Mutating a nanobody against a bacterial Nudix hydrolase domain-containing protein

The starting design is a nanobody (VHH) that sits across a charged helix and the neighboring strands of its target, a bacterial Nudix hydrolase domain-containing protein. Nothing here has been measured: every structure and every outcome is a computed prediction.

Target sequence: MVPISIKGIVFEDHKVWLRKNERKEWELPGGKLDIGEQPEEAVIRELREELGFDVSVIDIVQSHLYTINHPLTQESNVLVVSYLCNLIDKIGEFEVEGEAGKAEFNSFLISNISELNMPQFYKEGIIKAYNINQRLIKKLV

Starting nanobody: EVQLVESGGGVVQPGGSLRLSCVASRIYTITGAMAWYRQTPGNQRDWLATIFSTGRTDYADSVKGRFTVSRDNAKNTVYLQMNSLRPEDTALYYCRDATKNYWGQGTLVTVSS

Modelled complex:
């Protein structure tokens, strides 16, 4: 069974929030889908736990089978499902369990993400989500 | 088309209790995370509590220990039990289906002597 990772794309202005992993790569925040959990619930839970963000889910953006490690050995695959989220508020009181002081989070301008050490499929998903989000903002004006 | 309806608000003395209900319409079944918020005039809505379909609950520090969120899936209903109420708990209380982004219309809670 292929593991499933649920990721959230959260913008603040023209910046996207990212997490630096143990491989020194930037990735979308999120984590494994729990038993009995809907994917949209997982992203809400994970963003609260990791970033202290209260979010709502706007739409699914991408699903991608990502090969971790060497592809020729087929040592691991993970299905990454990414959701565009709306940041409702920063609730600020959450700690990242088990990762306190080890996780690095930052926000980056969309114009700068091409330079990040980050798998290409994340960059493509972020750009797609940004375009969707910008269209939604224009409809509200 | 109203998808969520809150009820149970009212006037209560400090130290009192209220139980709010959030009922989903018959055409819609709650399947995901449900949350409670409150709002005072001139301010943004504040998150209070979330209950997930797994039964996991999370609370804002301001209400932890005093408020309890629960759900009854058979009744398509989510509850907020509010104990040890204080004047600063006076607000319009909303429920929300966080996975479908549905908001209720709110129920007013007034805590005053």
């Amino acid at each position: 069974m292929v593991p499933i990772s649920i990721k959230g794309i959260v913008f603040e202005d023209h910046k996207v929030w990212l997490r630096k992993n143990e491989r020194k790569e930037w990735e979308l925040p999120g984590g494994k889908l729990d038993i009995g959990e809907q994917p949209e619930e997982a992203v809400i839970r994970e963003l609260r736990e990791e970033l202290g963000f209260d979010v709502s889910v706007i739409d699914i953006v991408q699903s991608h089978l990502y090969t971790i490690n060497h592809p020729l050995t087929q040592e691991s695959n993970v299905l990454v499902v990414s959701y565009l989220c709306n940041l409702i508020d920063k609730i600020g009181e959450f700690e990242v369990e088990g990762e306190a002081g080890k996780a690095e989070f930052n926000s980056f301008l969309i114009s700068n993400i091409s330079e990040l050490n980050m798998p290409q499929f994340y960059k493509e998903g972020i750009i797609k989500a940004y375009n969707i989000n910008q269209r939604l903002i224009k409809k509200l004006v | 088309e109203v998808q969520l309806v809150e009820s149970g608000g009212g006037v209560v003395q400090p130290g009192g209790s209220l139980r709010l209900s959030c009922v989903a319409s018959r055409i819609y079944t709650i399947t995901g995370a449900m949350a409670w918020y409150r709002q005072t005039p001139g301010n943004q809505r504040d998150w209070l509590a979330t209950i997930f379909s797994t039964g996991r609950t999370d609370y804002a520090d301001s209400v932890k220990g005093r408020f309890t969120v629960s759900r009854d899936n058979a009744k398509n209903t989510v509850y907020l039990q509010m104990n040890s109420l204080r004047p600063e708990d006076t607000a319009l209380y909303y429920c929300r289906d966080a996975t479908k982004n549905y908001w209720g219309q709110g129920t007013l809670v007034t805590v005053s002597s």

Numbering is sequential along each chain, with no antibody scheme. On the helix, target E41 accepts hydrogen bonds from the backbone of binder A33 in CDR1 and from binder S53 in CDR2. Binder F52 lies against target E41, I44 and R45, while binder R56 and D58 form salt bridges with target E49 and R48, respectively. In CDR3, binder T99 rests on target E40 and E41, and binder R96 reaches the strands. The framework contributes too: binder Y37 hydrogen bonds to target D54, and binder W47 covers target R48, I91 and F94. Each variant is made from, and compared with, the parent sequence, meaning the best design so far.

Y59R/R96N is predicted to bind worse than the starting design. In the parent, Y59 in CDR2 only grazes target R48, whereas R96 hydrogen bonds to target S56 and leans on I88. Asparagine may be too short to do both, but the variant has no reliable pose, and the two mutations cannot be separated.

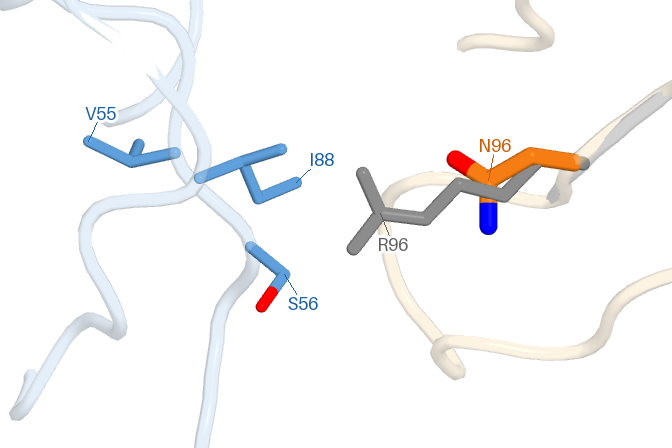
R96N overlaid on the parent's pose, with the old side chain in gray, the new one in orange, and target V55, S56 and I88 in blue. These views use one predicted model apiece and draw its polar contacts as dashes; the description keeps to bonds found in a majority of the models.

With G32R/D58S/Y59L/R96Q, predicted affinity decreases. Binder G32 and Y59 make only marginal contact in the parent, but serine cannot keep D58's salt bridge to target R48, and glutamine removes the charge beside the target strands. Either could matter, though the new contacts cannot be modelled with confidence.

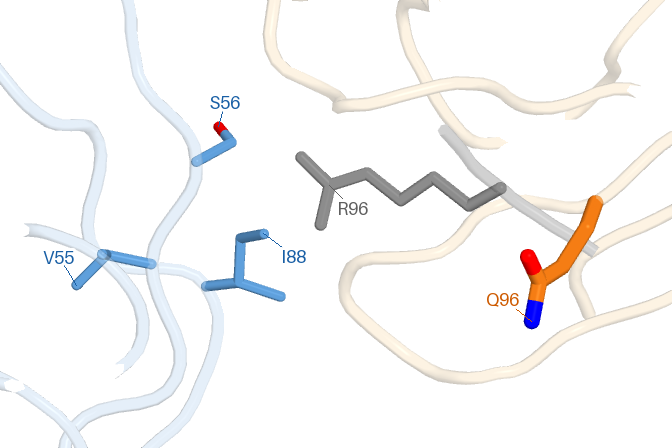
R96Q beside target V55, S56 and I88.

R96S alone ranks lower than the parent sequence. Its placement is uncertain, but the loss belongs to this one position. Serine can form hydrogen bonds, yet it probably lacks the reach to meet target S56 and the bulk to cover I88.

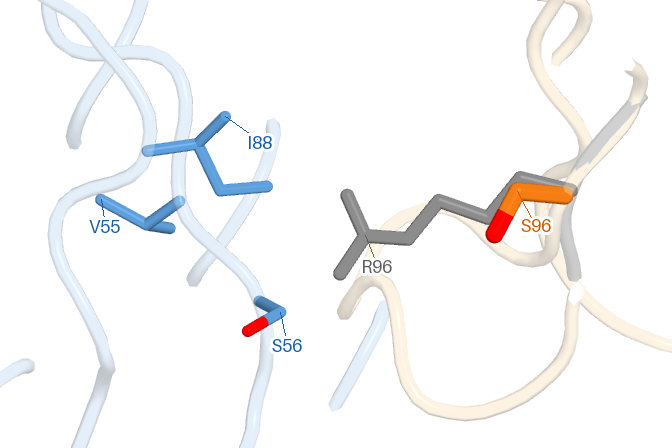
R96S laid onto the parent's pose, near target V55, S56 and I88.

F52Y is predicted to boost binding and becomes the parent sequence. The CDR2 ring stays against target E41 and R45, although its contact with I44 drops away. Meanwhile, binder R96 trades its hydrogen bond to target S56 for a salt bridge with target D54 and a hydrogen bond to the V55 backbone. Tyrosine plausibly suits this charged helix by offering a flat face with a polar edge, and the new charge pair may also contribute.

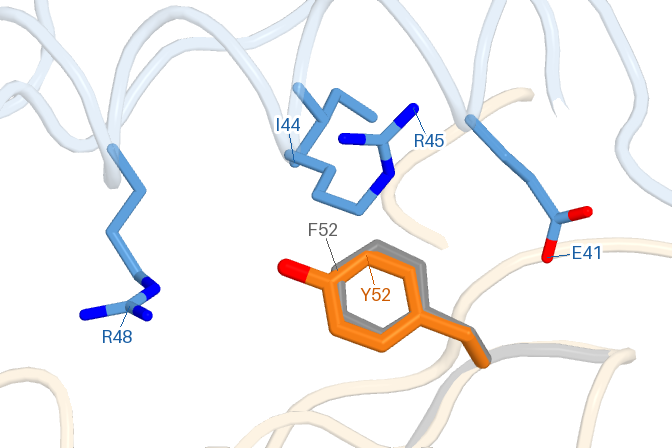
F52Y against target E41, I44, R45 and R48.

For S53R/R56Q, predicted affinity decreases sharply, and no dependable pose emerges. Both CDR2 residues have specific jobs in the parent: S53 holds target E41 through backbone and side chain, and R56 pairs with target E49. An arginine near E41 looks attractive by charge, but it may crowd a spot where a small hydroxyl fits, while glutamine gives up the salt bridge.

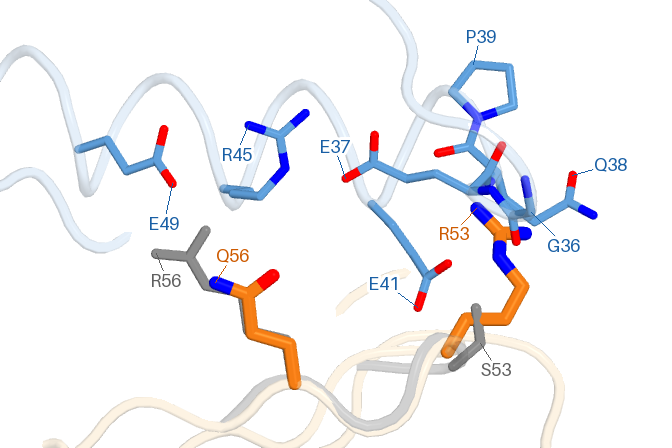
S53R and R56Q on the parent's pose, with target residues including E37, E41, R45 and E49.

T31H/A33H ranks far lower. Of these CDR1 positions, T31 only brushes target Q38, while A33 lies close enough for its backbone to hydrogen bond to target E41. A histidine ring might obstruct that close approach, although the variant's pose is too uncertain to confirm it.

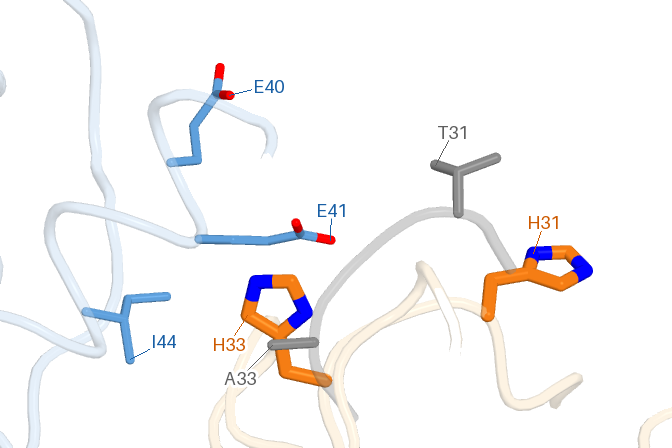
T31H and A33H near target E40, E41 and I44.

R96F is predicted to bind much worse than the parent sequence. It removes the arginine that forms a salt bridge with target D54 and a hydrogen bond to the V55 backbone, and the nanobody no longer settles convincingly. Phenylalanine can make neither interaction, so a likely problem is that this variant leaves target D54 without a positive partner.

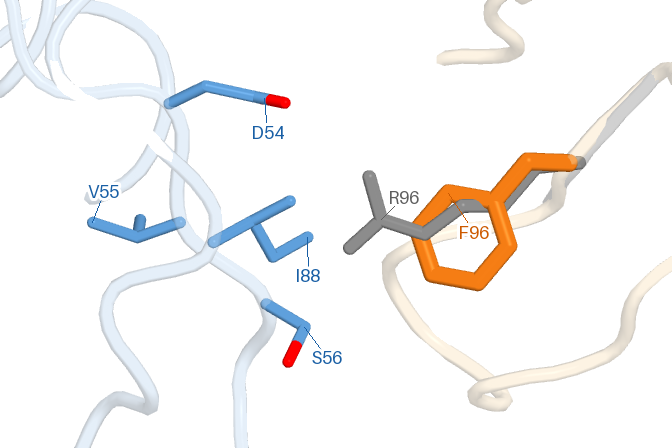
R96F superimposed on the parent's pose, with target D54, V55, S56 and I88.

G32Y/T54A/R96E/T99V is predicted to diminish binding greatly. Reversing the charge at binder position 96 would put an acid next to target D54, making repulsion a reasonable suspect. However, the variant also trims binder T54, which rests on target G36 and E37, alters binder T99 over target E40, and adds bulk to CDR1. It has no trustworthy pose to help divide the blame.

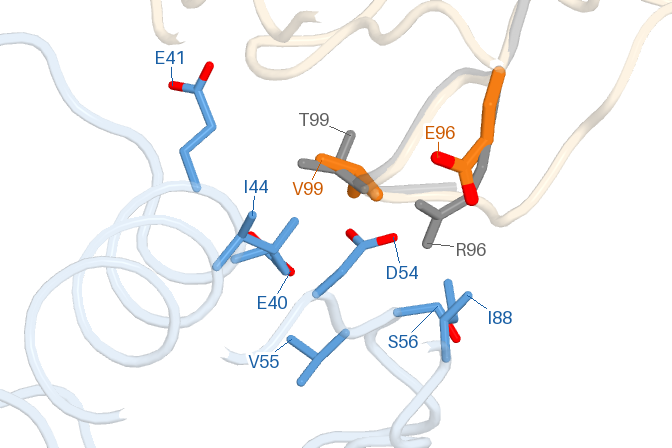
R96E and T99V on the parent's pose, with target residues including E40, E41, D54 and S56.

Y52A ranks much lower and cannot be placed reliably. Cutting the side chain back to a methyl group removes the ring that lies over target E41 and R45. Charged side chains have hydrocarbon stems, and this single mutation suggests that covering them is an important part of the interface.

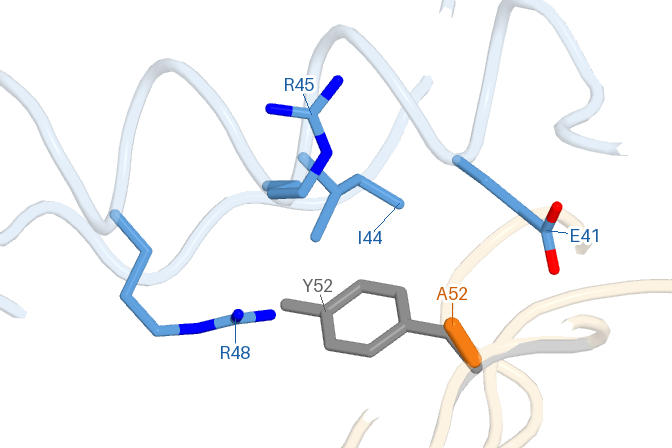
Y52A facing target E41, I44, R45 and R48.

Predicted affinity decreases steeply with Y52N/D58Y. Asparagine offers polarity without the broad surface that Y52 presents to the target helix, and tyrosine at 58 lacks the charge that pairs with target R48. The new arrangement is unresolved, but adding a ring elsewhere in CDR2 apparently does not make up for these changes.

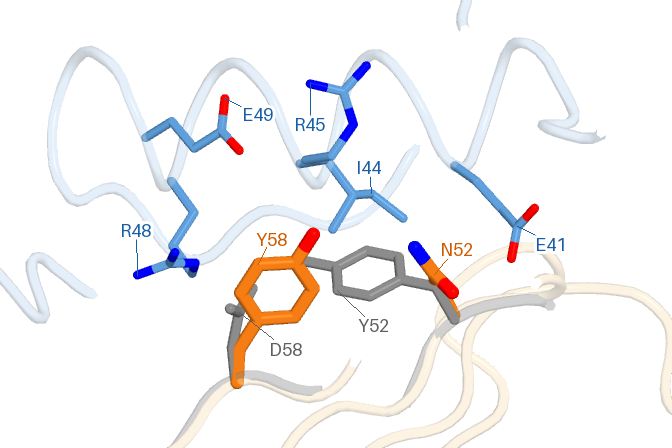
Y52N and D58Y overlaid on the parent's pose, along target E41, I44, R45, R48 and E49.

G32Y/Y52F/T54Y/D58Y is predicted to bind far worse, with no clear docking position. It reverses the favorable F52Y mutation, sacrifices the salt bridge to target R48, and puts large rings where binder G32 skims target E41 and binder T54 meets target G36 and E37. Crowding and lost charge pairing are both plausible causes.

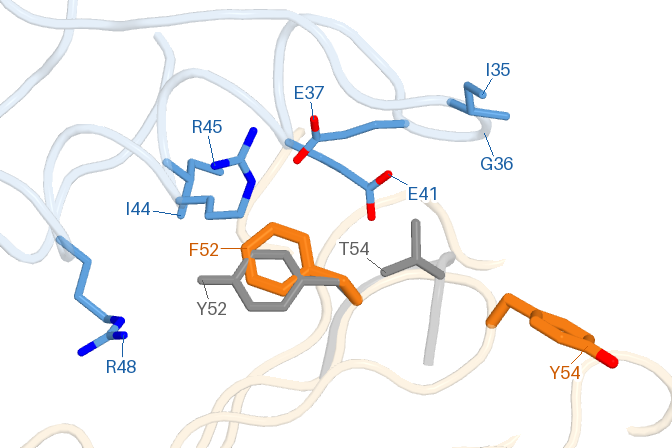
Y52F and T54Y on the parent's pose, with target residues including G36, E37, E41 and R45.

With T31N/R56K, predicted affinity increases, and both mutations are carried forward. N31 grazes target Q38 just as threonine does. K56, like arginine, pairs with target E49 while lying against the similarly charged R45. Lysine's smaller charged tip might be easier to accommodate there, but the contacts are essentially unchanged and do not explain the gain.

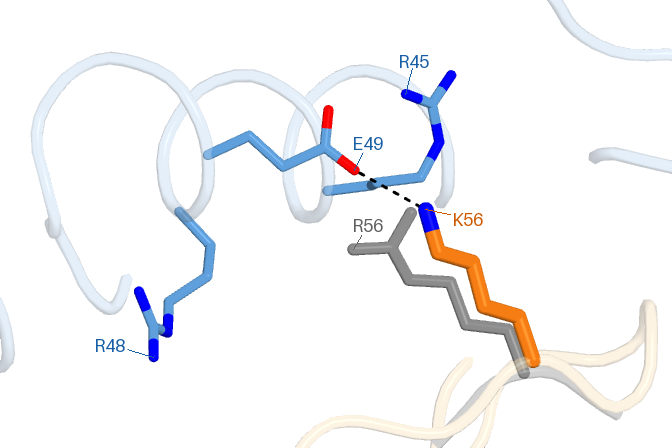
R56K next to target R45, R48 and E49.

T54V ranks lower than this new parent sequence. Valine keeps the CDR2 contact with target G36 but loses the one with E37, and an added contact between binder T99 and target E41 does not compensate. Since the mutation swaps a hydroxyl for a methyl at nearly constant size, this spot beside an acidic loop residue seems to prefer some polarity.

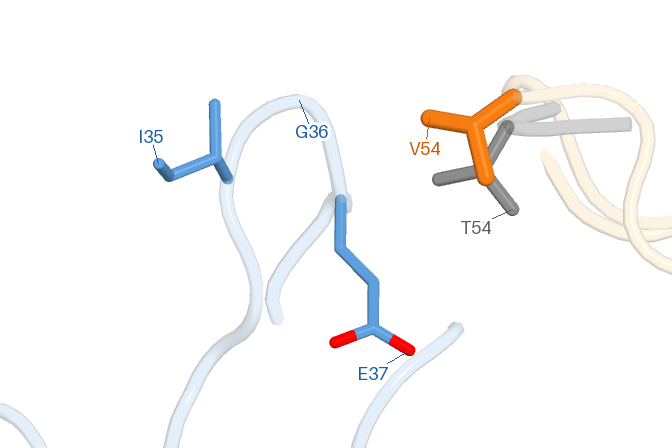
T54V beside target I35, G36 and E37.

Y52F/K56R/T57R/T99I is predicted to diminish binding substantially. Positions 52 and 56 return to their starting residues, arginine replaces a CDR2 threonine that has no consistent target contact, and isoleucine replaces the threonine on target E40. A larger nonpolar group may suit that acid poorly, but the pose is doubtful and the reversions could also contribute.

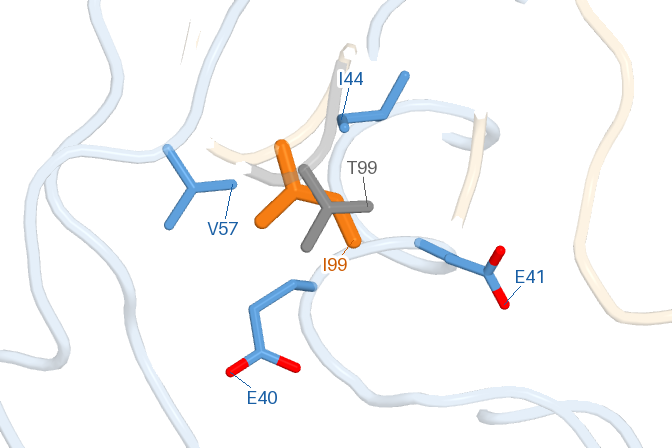
T99I near target E40, E41, I44 and V57.

A33G is predicted to bind worse. Glycine retains the backbone hydrogen bond to target E41, binder Y52 and T99 pick up contacts with that same glutamate, and T99 adds a backbone hydrogen bond with target V57. These contacts do not account for the loss. One possibility is that glycine loosens CDR1, making its bound shape more costly to hold.

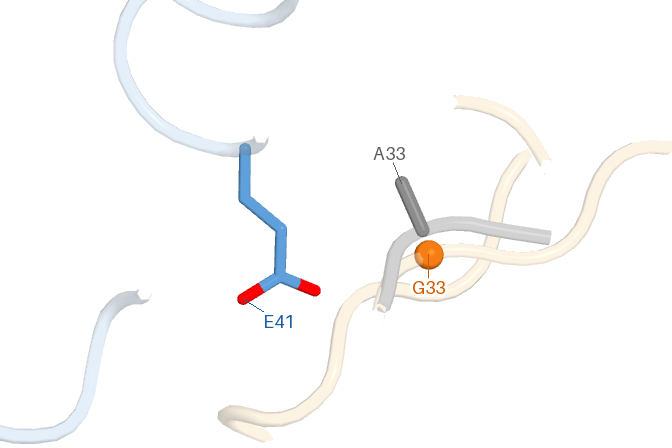
A33G with target E41.

T54H/R96F/A98K/K100R ranks far higher and becomes the parent sequence. In CDR3, where A98 hardly reaches the target, K98 lies against target I44, forms a salt bridge with target D54, and makes a backbone-to-backbone hydrogen bond with target V57. F96 gives up arginine's bridge to D54 and rests on target S56 and I88. Binder H54 touches target G36 and E37 more lightly than threonine does, and R100, like the lysine it replaces, makes no lasting contact. Elsewhere, binder Y37, W47 and Y52 gain contacts with target I88, D54 and E41, respectively.

The contrast with R96F alone suggests a handover: lysine takes over the pairing with target D54, freeing binder position 96 for hydrophobic packing. That remains an inference, since the mutations arrive together and the parent has also changed.

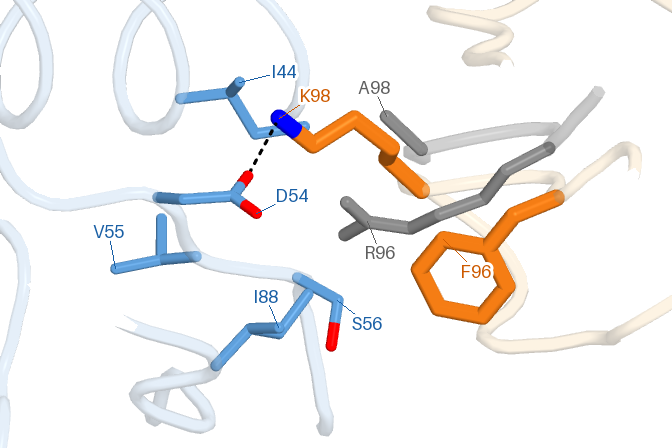
R96F and A98K among target I44, D54, V55, S56 and I88.

For G32L/D58Q/F96S/T99D, predicted affinity decreases markedly, so the parent sequence stays. Glutamine forfeits the salt bridge to target R48, serine removes the ring on target S56 and I88, aspartate brings a negative charge to target E40, and leucine adds bulk near target E41. Any of these could hurt, and no credible pose is available to distinguish them.

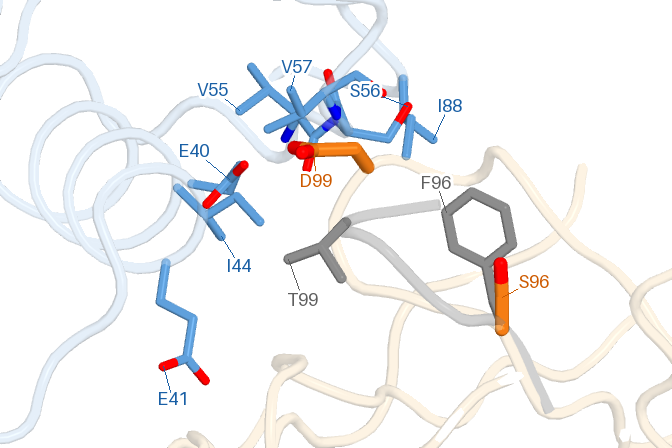
F96S and T99D laid onto the parent's pose, with target residues including E40, E41, S56 and I88.

The best design overall carries T31N/F52Y/T54H/R56K/R96F/A98K/K100R and ranks far higher than the start. Its interface, predicted with moderate confidence, also shows binder Y52 touching target I44 and binder N101 hydrogen bonding to target S56.

Final nanobody: EVQLVESGGGVVQPGGSLRLSCVASRIYTINGAMAWYRQTPGNQRDWLATIYSHGKTDYADSVKGRFTVSRDNAKNTVYLQMNSLRPEDTALYYCFDKTRNYWGQGTLVTVSS

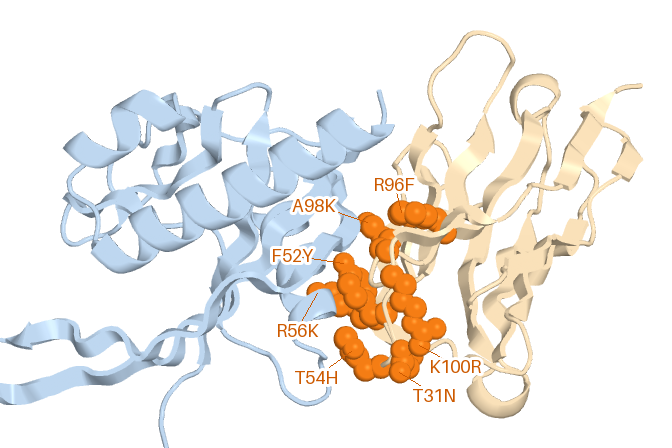
The whole final complex, with the target in pale blue, the binder in pale orange, and side chains that differ from the start as orange spheres.

Along the target helix, the predictions favor an aromatic ring at binder position 52, preferably tyrosine, with small A33 and S53 hydrogen bonding to target E41. They also favor matched charges, with binder K56 opposite target E49 and binder D58 opposite target R48, although positions 53, 56 and 58 are only ever changed alongside others. Along the strands, they favor a positive partner for target D54, best supplied here by binder K98, together with F96 against target I88. Framework Y37 and W47 support this interface but are never varied.

The predictions argue against removing the ring at binder position 52, placing glycine at 33 or valine at 54, and dropping the charge at 96 without supplying another nearby. Bulky residues at 32, 33 or 53, and nonpolar or acidic replacements for T99, appear only in combinations that rank lower, so they call for caution without being individually ruled out.